# A nanobody against a branched-chain amino acid aminotransferase

The surface this nanobody covers centres on the end of a helix rich in leucine and methionine, flanked by a tyrosine-bearing loop and a more polar patch. It belongs to a branched-chain amino acid aminotransferase from an unclassified Candidatus Arthromitus.

Target: MEMEFKFKKFLFNGELISETEFKDYYEYHKKNVYEVIRIINSKILFLNDHISRLSNSILLMYGNKINLDDLIPNIEKVIQENEIFNGNIKIEFIFKDDKVNIYIYPISFYYPDTRFGVTSVTLNIERDNPYIKSYNYSLKKKMEKSIEDNGVYEVLLVNKDGLITEGSRSNIYFIKDDSFFTAPIHMVLNGVTRINVNKIIRNLGFNLFENAVHVDDIDKFDACFLTSTSSNVLSINRINDIQINSSENKYLNMVSSSFEKYLKKI

Starting nanobody: EVQLVESGGGLVQPGGSLRLSCAASGYKLEDFANGWYRQAPGKGREFVAAIFPGGGTNYADSVKGRFTISRDNSKNTVYLQMNSLRAEDTAVYYCAAIGLGGSSDTYWGQGTQVTVSS

Structure prediction before any mutation:
């Protein structure tokens, strides 16, 4: 059962509908692309990056001629009608037969207590199409079960070569000395937060290597962190049974502080 | 400057085969996916196939099992092998380069005509 989230209206194909009718309108289909955007002080974070990725995903998967001119005004309608000051909005394009249904609605978000970082476990899964943000119901449930069963914040996906690629809903970085390591874009979803964190790392003068870290090498790194729309830069203090002092890492904290400073200037 | 040049189109009978080529220049392969799209007269452009830097592929349902997309990185060339061609495959075929990295750019070729007729 999905978590109950209270909102007043959602948008279906350009029309505002009461949330009480959501179950009557919503139809999942495996042919889909989506975005989760963050609203901070009623402003849309990284809007152009999200729109570009959404457009490219549609083109690469379905090739449909979709007019996106109304998308931004429609997002603003959902913000206004639901009185969103801080929160997340999900945009879904669901393709069934020769039709597309477009849903825009608020979703819940969760930010854990970050005083000591978050915990994670590895999970041996390789995504079929990591480059596309598409909701796969059965895969999502498998990852969520692993999170629940292990009592952790996130799972880290490990491919057949033993390489850590990404989290279930995040990108992942490792730090050794003043160097940063993250999986190359051909192995992961190129997250909107990842794009912007990479710029910050380079602007601070640190080396960034697009190299995936092998699961057997975790203990050779000084720190580890996640990037996502909902959690910004989030330290990981445990992977499986390996403790990592990520939340106290100097270089991680420099990147996190720079990202938060950037957000305040928006 | 990114350039994409398609070739290999032509006239073919139903059940025949063609191999389309797309010579690419001016971009980093790891930053782009490549795709083939087609447009029949009076219709919108439709997706045919895509290939990603890691070798993953995606196909429209209408061509799955009959068409194969591939890429030769040494020649910087993308291919579409089209087998068991049908009249409804008649279209102008376009090659595309679609950004995956920090780039939002999409580049299109000029197209090559494929006609399937007895």
């Amino acid at each position: 059962m999905e978590m109950e989230f209270k909102f007043k209206k959602f948008l279906f194909n350009g029309e505002l509908i009461s949330e009480t009718e959501f179950k009557d309108y919503y139809e999942y289909h495996k042919k889909n692309v989506y975005e989760v955007i963050r609203i901070i002080n009623s402003k849309i974070l990284f809007l152009n990056d999200h729109i570009s990725r959404l457009s490219n995903s549609i083109l690469l998967m379905y090739g449909n001629k979709i007019n996106l001119d109304d998308l931004i005004p429609n997002i603003e309608k959902v913000i206004q009608e639901n009185e969103i000051f801080n929160g997340n909005i999900k945009i879904e394009f669901i393709f069934k037969d020769d039709k597309v249904n477009i849903y825009i609605y608020p979703i819940s978000f969760y930010y854990p207590d970050t005083r000591f970082g978050v915990t994670s476990v590895t999970l041996n899964i390789e995504r079929d199409n990591p480059y596309i943000k598409s909701y796969n119901y059965s895969l999502k449930k498998k990852m969520e079960k692993s999170i629940e069963d292990n009592g952790v914040y996130e799972v880290l996906l490990v491919n057949k070569d033993g390489l850590i690629t990404e989290g279930s809903r995040s990108n992942i970085y490792f730090i050794k000395d003043d160097s940063f390591f993250t999986a190359p874009i051909h192995m992961v979803l190129n997250g909107v937060t990842r794009i912007n964190v990479n710029k910050i790392i380079r602007n601070l003068g640190f080396n960034l290597f697009e190299n995936a870290v092998h699961v057997d090498d975790i203990d050779k790194f000084d720190a580890c962190f996640l990037t996502s729309t909902s959690s910004n830069v989030l330290s990981i203090n445990r992977i499986n049974d390996i403790q990592i002092n990520s939340s106290e890492n100097k270089y991680l904290n420099m990147v996190s502080s720079s990202f938060e400073k950037y957000l305040k200037k928006i | 400057e990114v350039q994409l040049v398609e070739s290999g189109g032509g006239l073919v009978q139903p059940g025949g085969s063609l191999r389309l080529s797309c010579a690419a220049s001016g971009y980093k392969l790891e930053d782009f996916a490549n795709g083939w799209y087609r447009q029949a007269p009076g219709k919108g452009r439709e997706f045919v196939a895509a290939i990603f830097p890691g070798g993953g592929t995606n196909y429209a349902d209408s061509v799955k099992g009959r068409f194969t997309i591939s890429r030769d990185n040494s020649k910087n060339t993308v291919y579409l092998q089209m087998n068991s061609l049908r009249a409804e495959d008649t279209a102008v075929y376009y090659c595309a380069a679609i950004g995956l990295g920090g780039s939002s750019d999409t580049y299109w070729g000029q197209g090559t005509q494929v006609t399937v007729s007895s």

All structures and binding outcomes here are computed predictions, with no affinity measurements behind them. Residues are numbered sequentially along each chain, not by an antibody scheme. Target residues are called such, and all others belong to the binder. Each step is compared with the baseline, the best design up to that point.

## The helix face and the loops around it

At the start, framework residues Y37, F47 and W108 cover the helix end around target L59 and L60. CDR2 reaches toward target Y131, while CDR3 runs past target N56 to N190.

Step 1 makes F52M and N58V, both in CDR2, and predicted binding is sharply reduced. F52 rests against target L60, Y131 and I132, and N58 hydrogen-bonds to the backbone of target L60. Methionine lacks the flat ring and valine cannot form that bond. Either loss could matter, but the variant has no reliable modelled pose to inspect.

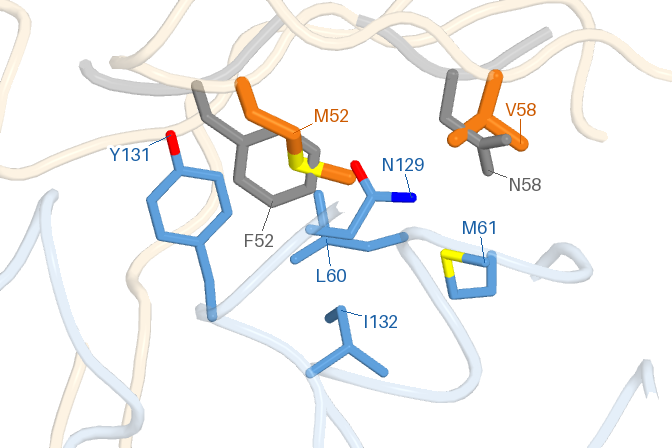
F52M and N58V near target L60, M61, Y131 and I132, with old side chains in gray, new ones in orange and target residues in blue. Each close-up shows one of several predicted models, with close polar atoms joined by dashes; the description keeps to bonds found in a majority of the models.

Step 2 combines D31M in CDR1, F52L in CDR2 and I98Y in CDR3. Predicted affinity falls steeply. D31 only grazes target I185, whereas I98 lies against target N56, L59 and L60, where a tyrosine may be too bulky. The ring at 52 also goes. With the binder's placement uncertain, the cause stays open.

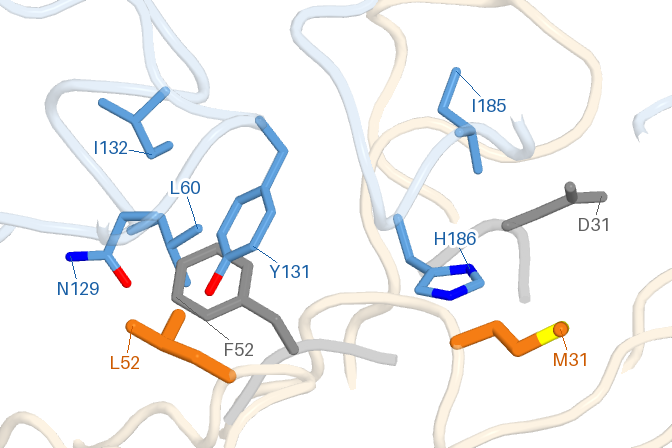
F52L and D31M with target L60, Y131, I132, I185 and H186.

In step 3, A33W in CDR1 and G102L in CDR3 are expected to hurt badly. The small A33 already touches target L60, so tryptophan may have no room. G102 merely brushes target N190, though it could give the loop useful flexibility. No dependable pose emerges to test either idea.

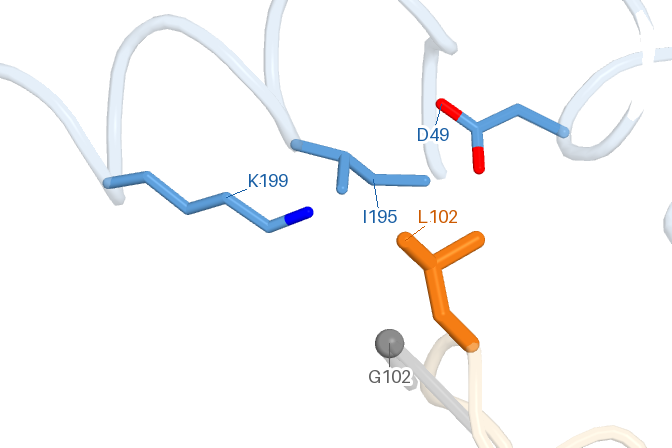
G102L with target D49, I195 and K199.

## CDR2 and its neighbours

Step 4 introduces G54L and G56L at the tip of CDR2, and predicted binding is improved. Position 54 trades a backbone hydrogen bond to target Y131 for side-chain contact with target H186. Position 56, previously without a lasting contact, now leans on target N129. The added packing plausibly outweighs the lost bond.

Elsewhere, T106 gains a hydrogen bond to target N56, L100 loses its backbone bond to target N190, and R45 comes near the like charge of target K65. Both leucines enter the baseline.

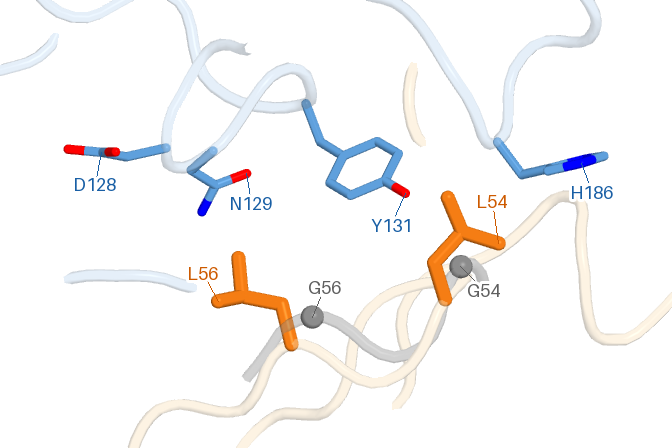
G54L and G56L with target D128, N129, Y131 and H186.

With N58Y alone, step 5 is expected to give a much weaker binder. In the baseline, N58 hydrogen-bonds to the backbone of target L60 and M61. Tyrosine touches target M61 and bonds to target N129 instead, and R45 no longer sits near target K65, yet these changes do not compensate. Backbone carbonyls at a helix end often lack partners, and a short amide seems well placed to supply one.

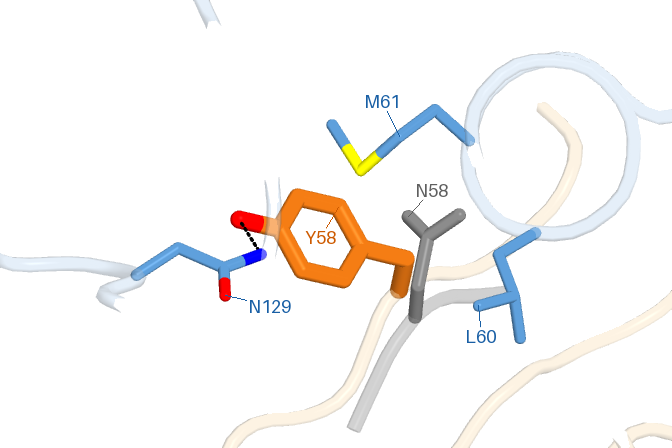
N58Y with target L60, M61 and N129.

Step 6 pairs F52S with L100G in CDR3, and predicted affinity drops a long way. F52 now spans target L60, M61, Y131 and I132, while L100 also meets target Y131. Removing both large side chains probably strips away much of the nonpolar contact, and the complex can no longer be modelled with confidence.

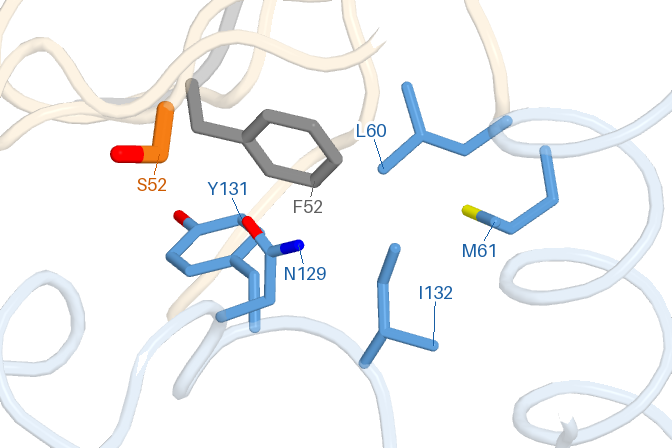
F52S with target L60, M61, Y131 and I132.

For step 7 the edits are F52L and, in CDR3, T106L. Predicted binding is greatly reduced. L52 keeps target L60 and Y131 and picks up N129, but no longer reaches target M61 or I132. L106 gives up threonine's hydrogen bond to target N56 and finds no lasting partner, while I98 slips off target L59. L54 gains target P130 and L100 regains its bond to target N190, evidently too little to offset the losses.

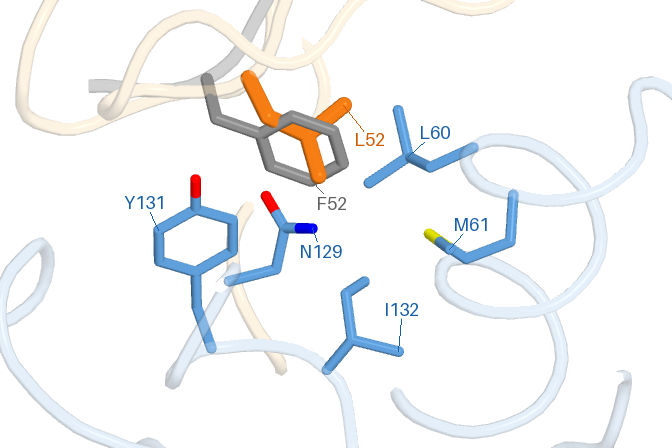
F52L with target L60, M61, N129, Y131 and I132.

## CDR3 and the edges of the site

Step 8 makes E30S in CDR1 and S104L in CDR3, a pair that is expected to help. Position 30 stays at the fringe, near target I185 and H186. S104 only skimmed target S52, but leucine settles against target D49, S52 and I195, and its backbone hydrogen-bonds to target N56. The backbone bond from L100 to target N190 also returns.

Extending the interface with leucine is the likelier source of the gain, although the edits are not tested separately. Both are carried forward.

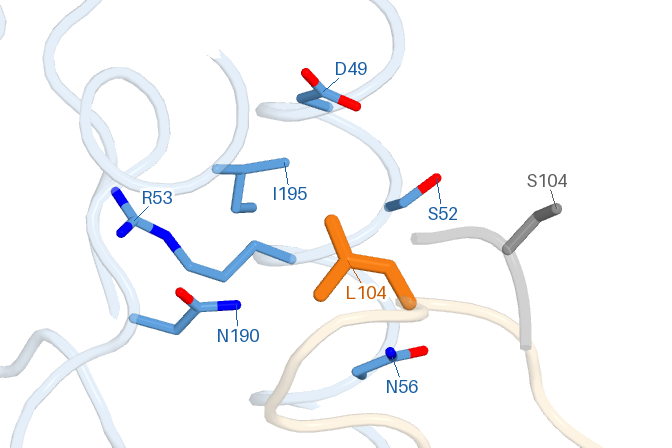
S104L with target D49, S52, N56 and I195, the old binder laid onto the new pose.

Step 9 trims CDR2 with L56A, and predicted affinity falls. Leucine lay against target N129, whereas alanine only just reaches target D128. This single edit suggests that a longer side chain is useful here, even beside a polar residue, and that G56L contributed in step 4.

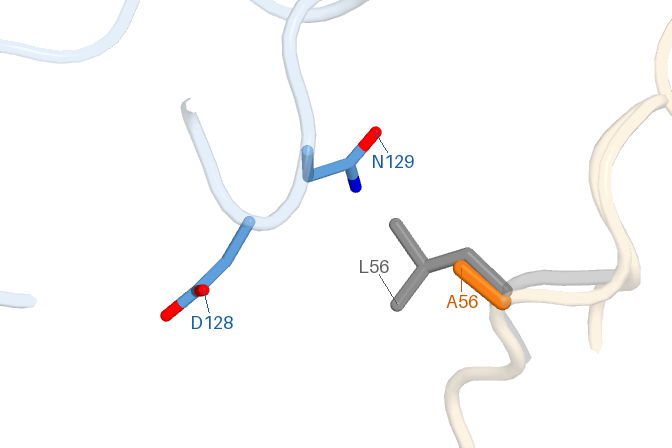
L56A with target D128 and N129.

N58F and L100I, in step 10, are expected to make a far weaker binder. F58 turns to target N129 and cannot hydrogen-bond to the helix backbone. I100 still touches target Y131 but loses the backbone bond to target N190, and P53 leaves target H186. The result echoes N58Y, though isoleucine may share responsibility.

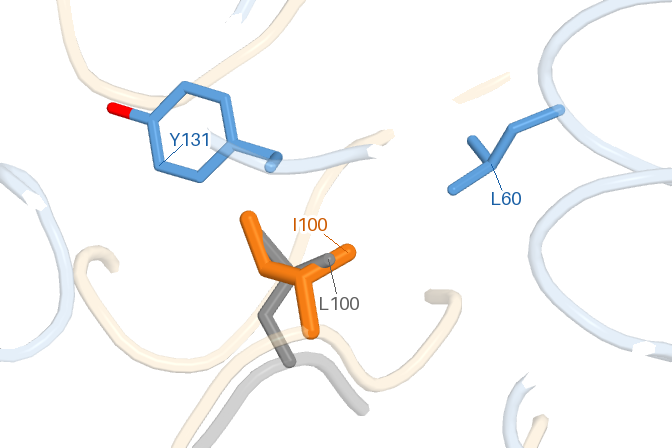
L100I with target L60 and Y131.

Step 11 tests G101S in CDR3, and predicted binding is reduced. The glycine backbone hydrogen-bonds to target N190. Serine loses that bond and touches target I185 instead, while L104 comes away from target I195 and F47 gains target Y62. Glycine may permit a loop shape that serves both the bond and the neighbouring packing.

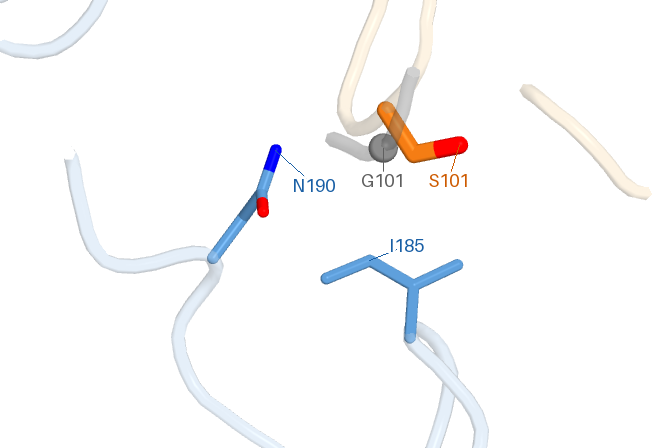
G101S with target I185 and N190.

In step 12 the only edit is I98V, and predicted affinity rises. Valine keeps isoleucine's contacts with target N56 and L60 but lets go of target L59, and A50 in CDR2 now reaches target L60. Removing a methyl group may let the binder sit more snugly on the helix, though the contacts only partly explain the gain. V98 joins the baseline.

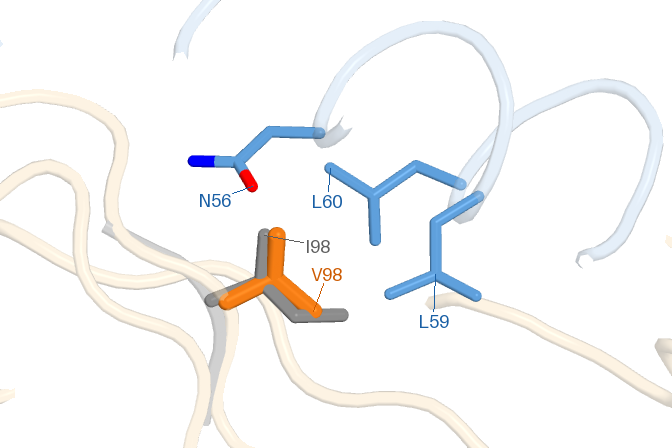
I98V with target N56, L59 and L60.

## Where CDR2 and CDR3 meet the target

Step 13 brings together P53Y in CDR2 with L100A and L104T in CDR3. The combination is expected to hurt severely. Y53 meets the same partners as proline, target Y131 and H186. A100 retains only a faint touch on target Y131 and N190, without the backbone bond. T104 loses target D49, S52 and I195, along with the bond to target N56. Shortening the CDR3 leucines is the most plausible cause.

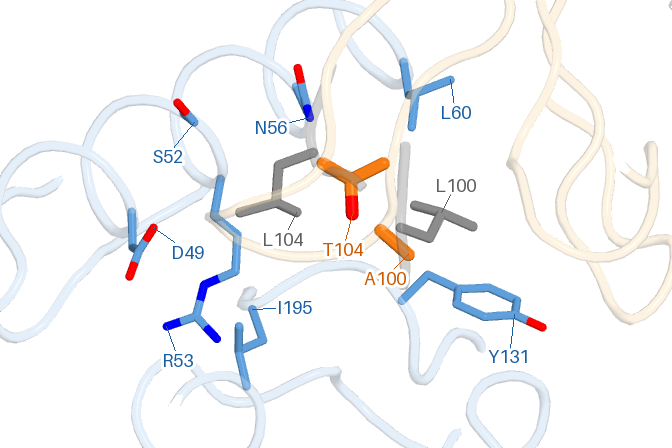
L104T and L100A with target D49, S52, N56, L60, Y131 and I195.

Step 14 applies K28T in CDR1 with P53L and L54G in CDR2, and the result is expected to be a stronger binder. Position 28 makes no lasting contact before or after. L53 keeps target Y131 and H186 and adds I185. G54 gives up target H186 but restores the backbone hydrogen bond to target Y131, while L100 shifts from target Y131 to L60.

A leucine at 53 appears to offer the packing without the cost in hydrogen bonding that came with one at 54. No edit is isolated, and all three pass into the baseline.

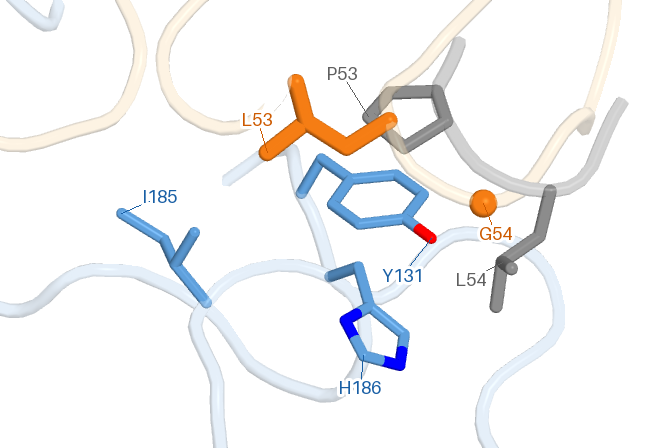
P53L and L54G with target Y131, I185 and H186.

With G54D and L100F in step 15, predicted binding is reduced. D54 keeps the backbone bond to target Y131 and adds further hydrogen bonding and packing there. F100 holds on to target L60 and N190 and also reaches target N56 and I132, while N58 stops packing against target M61. These mostly richer contacts do not explain the decline. Partly burying a charge or crowding in a ring might.

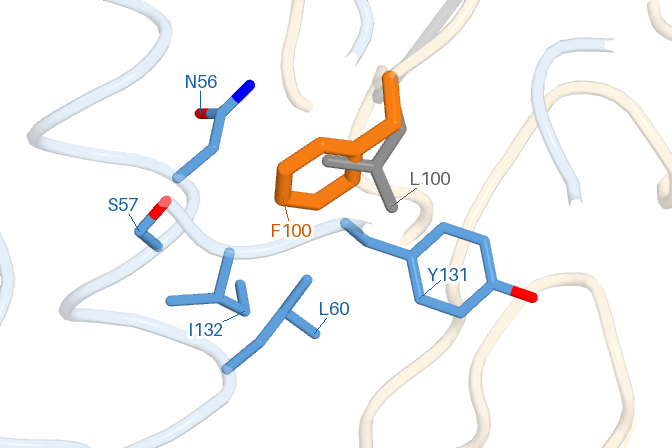
L100F with target N56, L60, Y131 and I132.

Step 16 makes F52S and V98I, and predicted affinity falls sharply. Of phenylalanine's partners, serine keeps only target Y131. I98 regains target L59, but F47 loses target L60, L56 loses target N129, and N58 loses its bond to the backbone of target L60. Undoing step 12 probably costs something, and the wider loosening suggests that the F52 ring helps seat its neighbours.

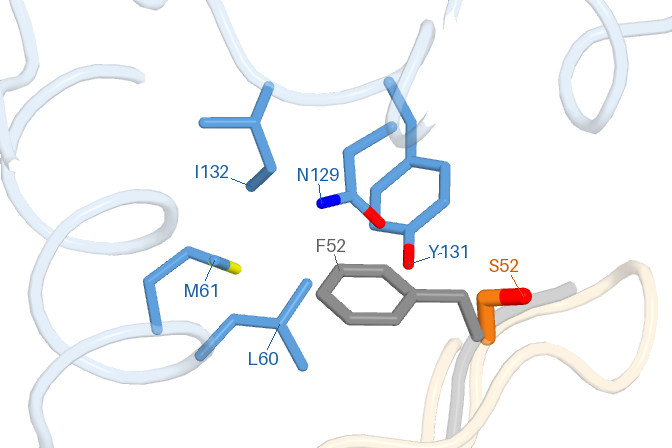
F52S with target L60, M61, Y131 and I132.

Step 17 combines F52I, L100G and G101D, which together are expected to give a much weaker binder. F52 and L100 both touch target L60, and the backbones of L100 and G101 bond to target N190. The edits remove a ring, delete a side chain and put a charge in place of a glycine. No trustworthy pose is found, so their effects cannot be separated.

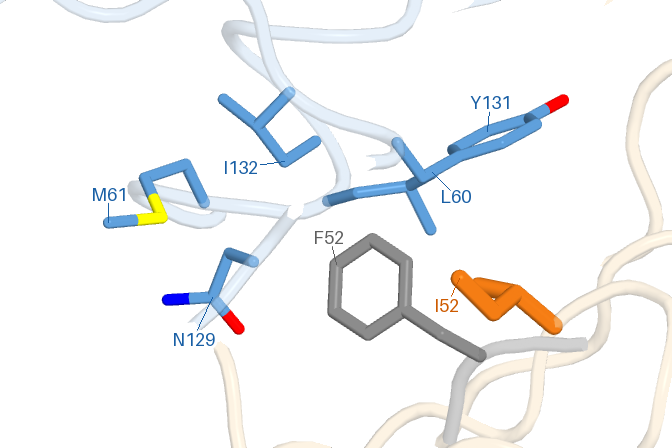
F52I with target L60, M61, Y131 and I132.

## The interface as a whole

The best design is the one from step 14, and its predicted binding is greatly improved over the start, with a confidently modelled interface. It carries K28T, E30S, P53L, G56L, I98V and S104L, with position 54 back at glycine.

Final nanobody: EVQLVESGGGLVQPGGSLRLSCAASGYTLSDFANGWYRQAPGKGREFVAAIFLGGLTNYADSVKGRFTISRDNSKNTVYLQMNSLRAEDTAVYYCAAVGLGGSLDTYWGQGTQVTVSS

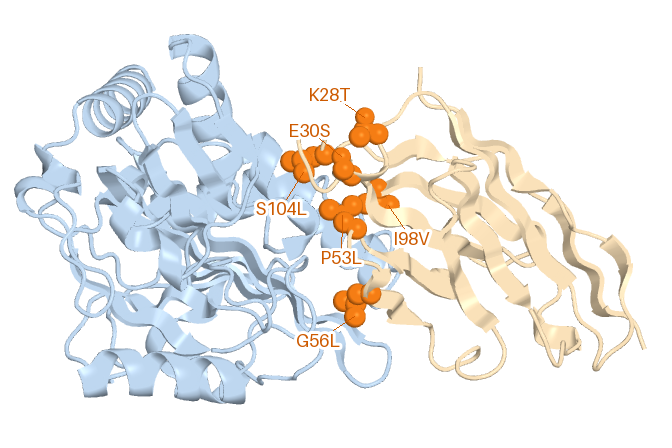
The final complex, with the target in pale blue, the binder in pale orange and side chains that differ from the start as orange spheres.

The predictions favor a close nonpolar fit around target L60, supplied by A33, F47, A50, F52, V98 and L100, with Y37 and W108 covering target L59. Phenylalanine looks best at 52, since every design replacing it fares far worse, although always alongside other edits. At 98, valine is preferred to isoleucine.

Around that core, they favor polar anchors: N58 to the backbone at the helix end, G54 to target Y131, the L100 and G101 backbones to target N190, and G99, L104 and T106 to target N56. At the rim they favor leucines, with L53 against target I185 and H186, L56 against target N129 and Y131, and L104 against target D49, S52 and I195.

The changes to avoid, on these predictions, are an aromatic at 58, a replacement for G101 and a shortened side chain at 56. With less certainty, the same goes for added bulk at 33 or 98 and for losing the leucines at 100 and 104.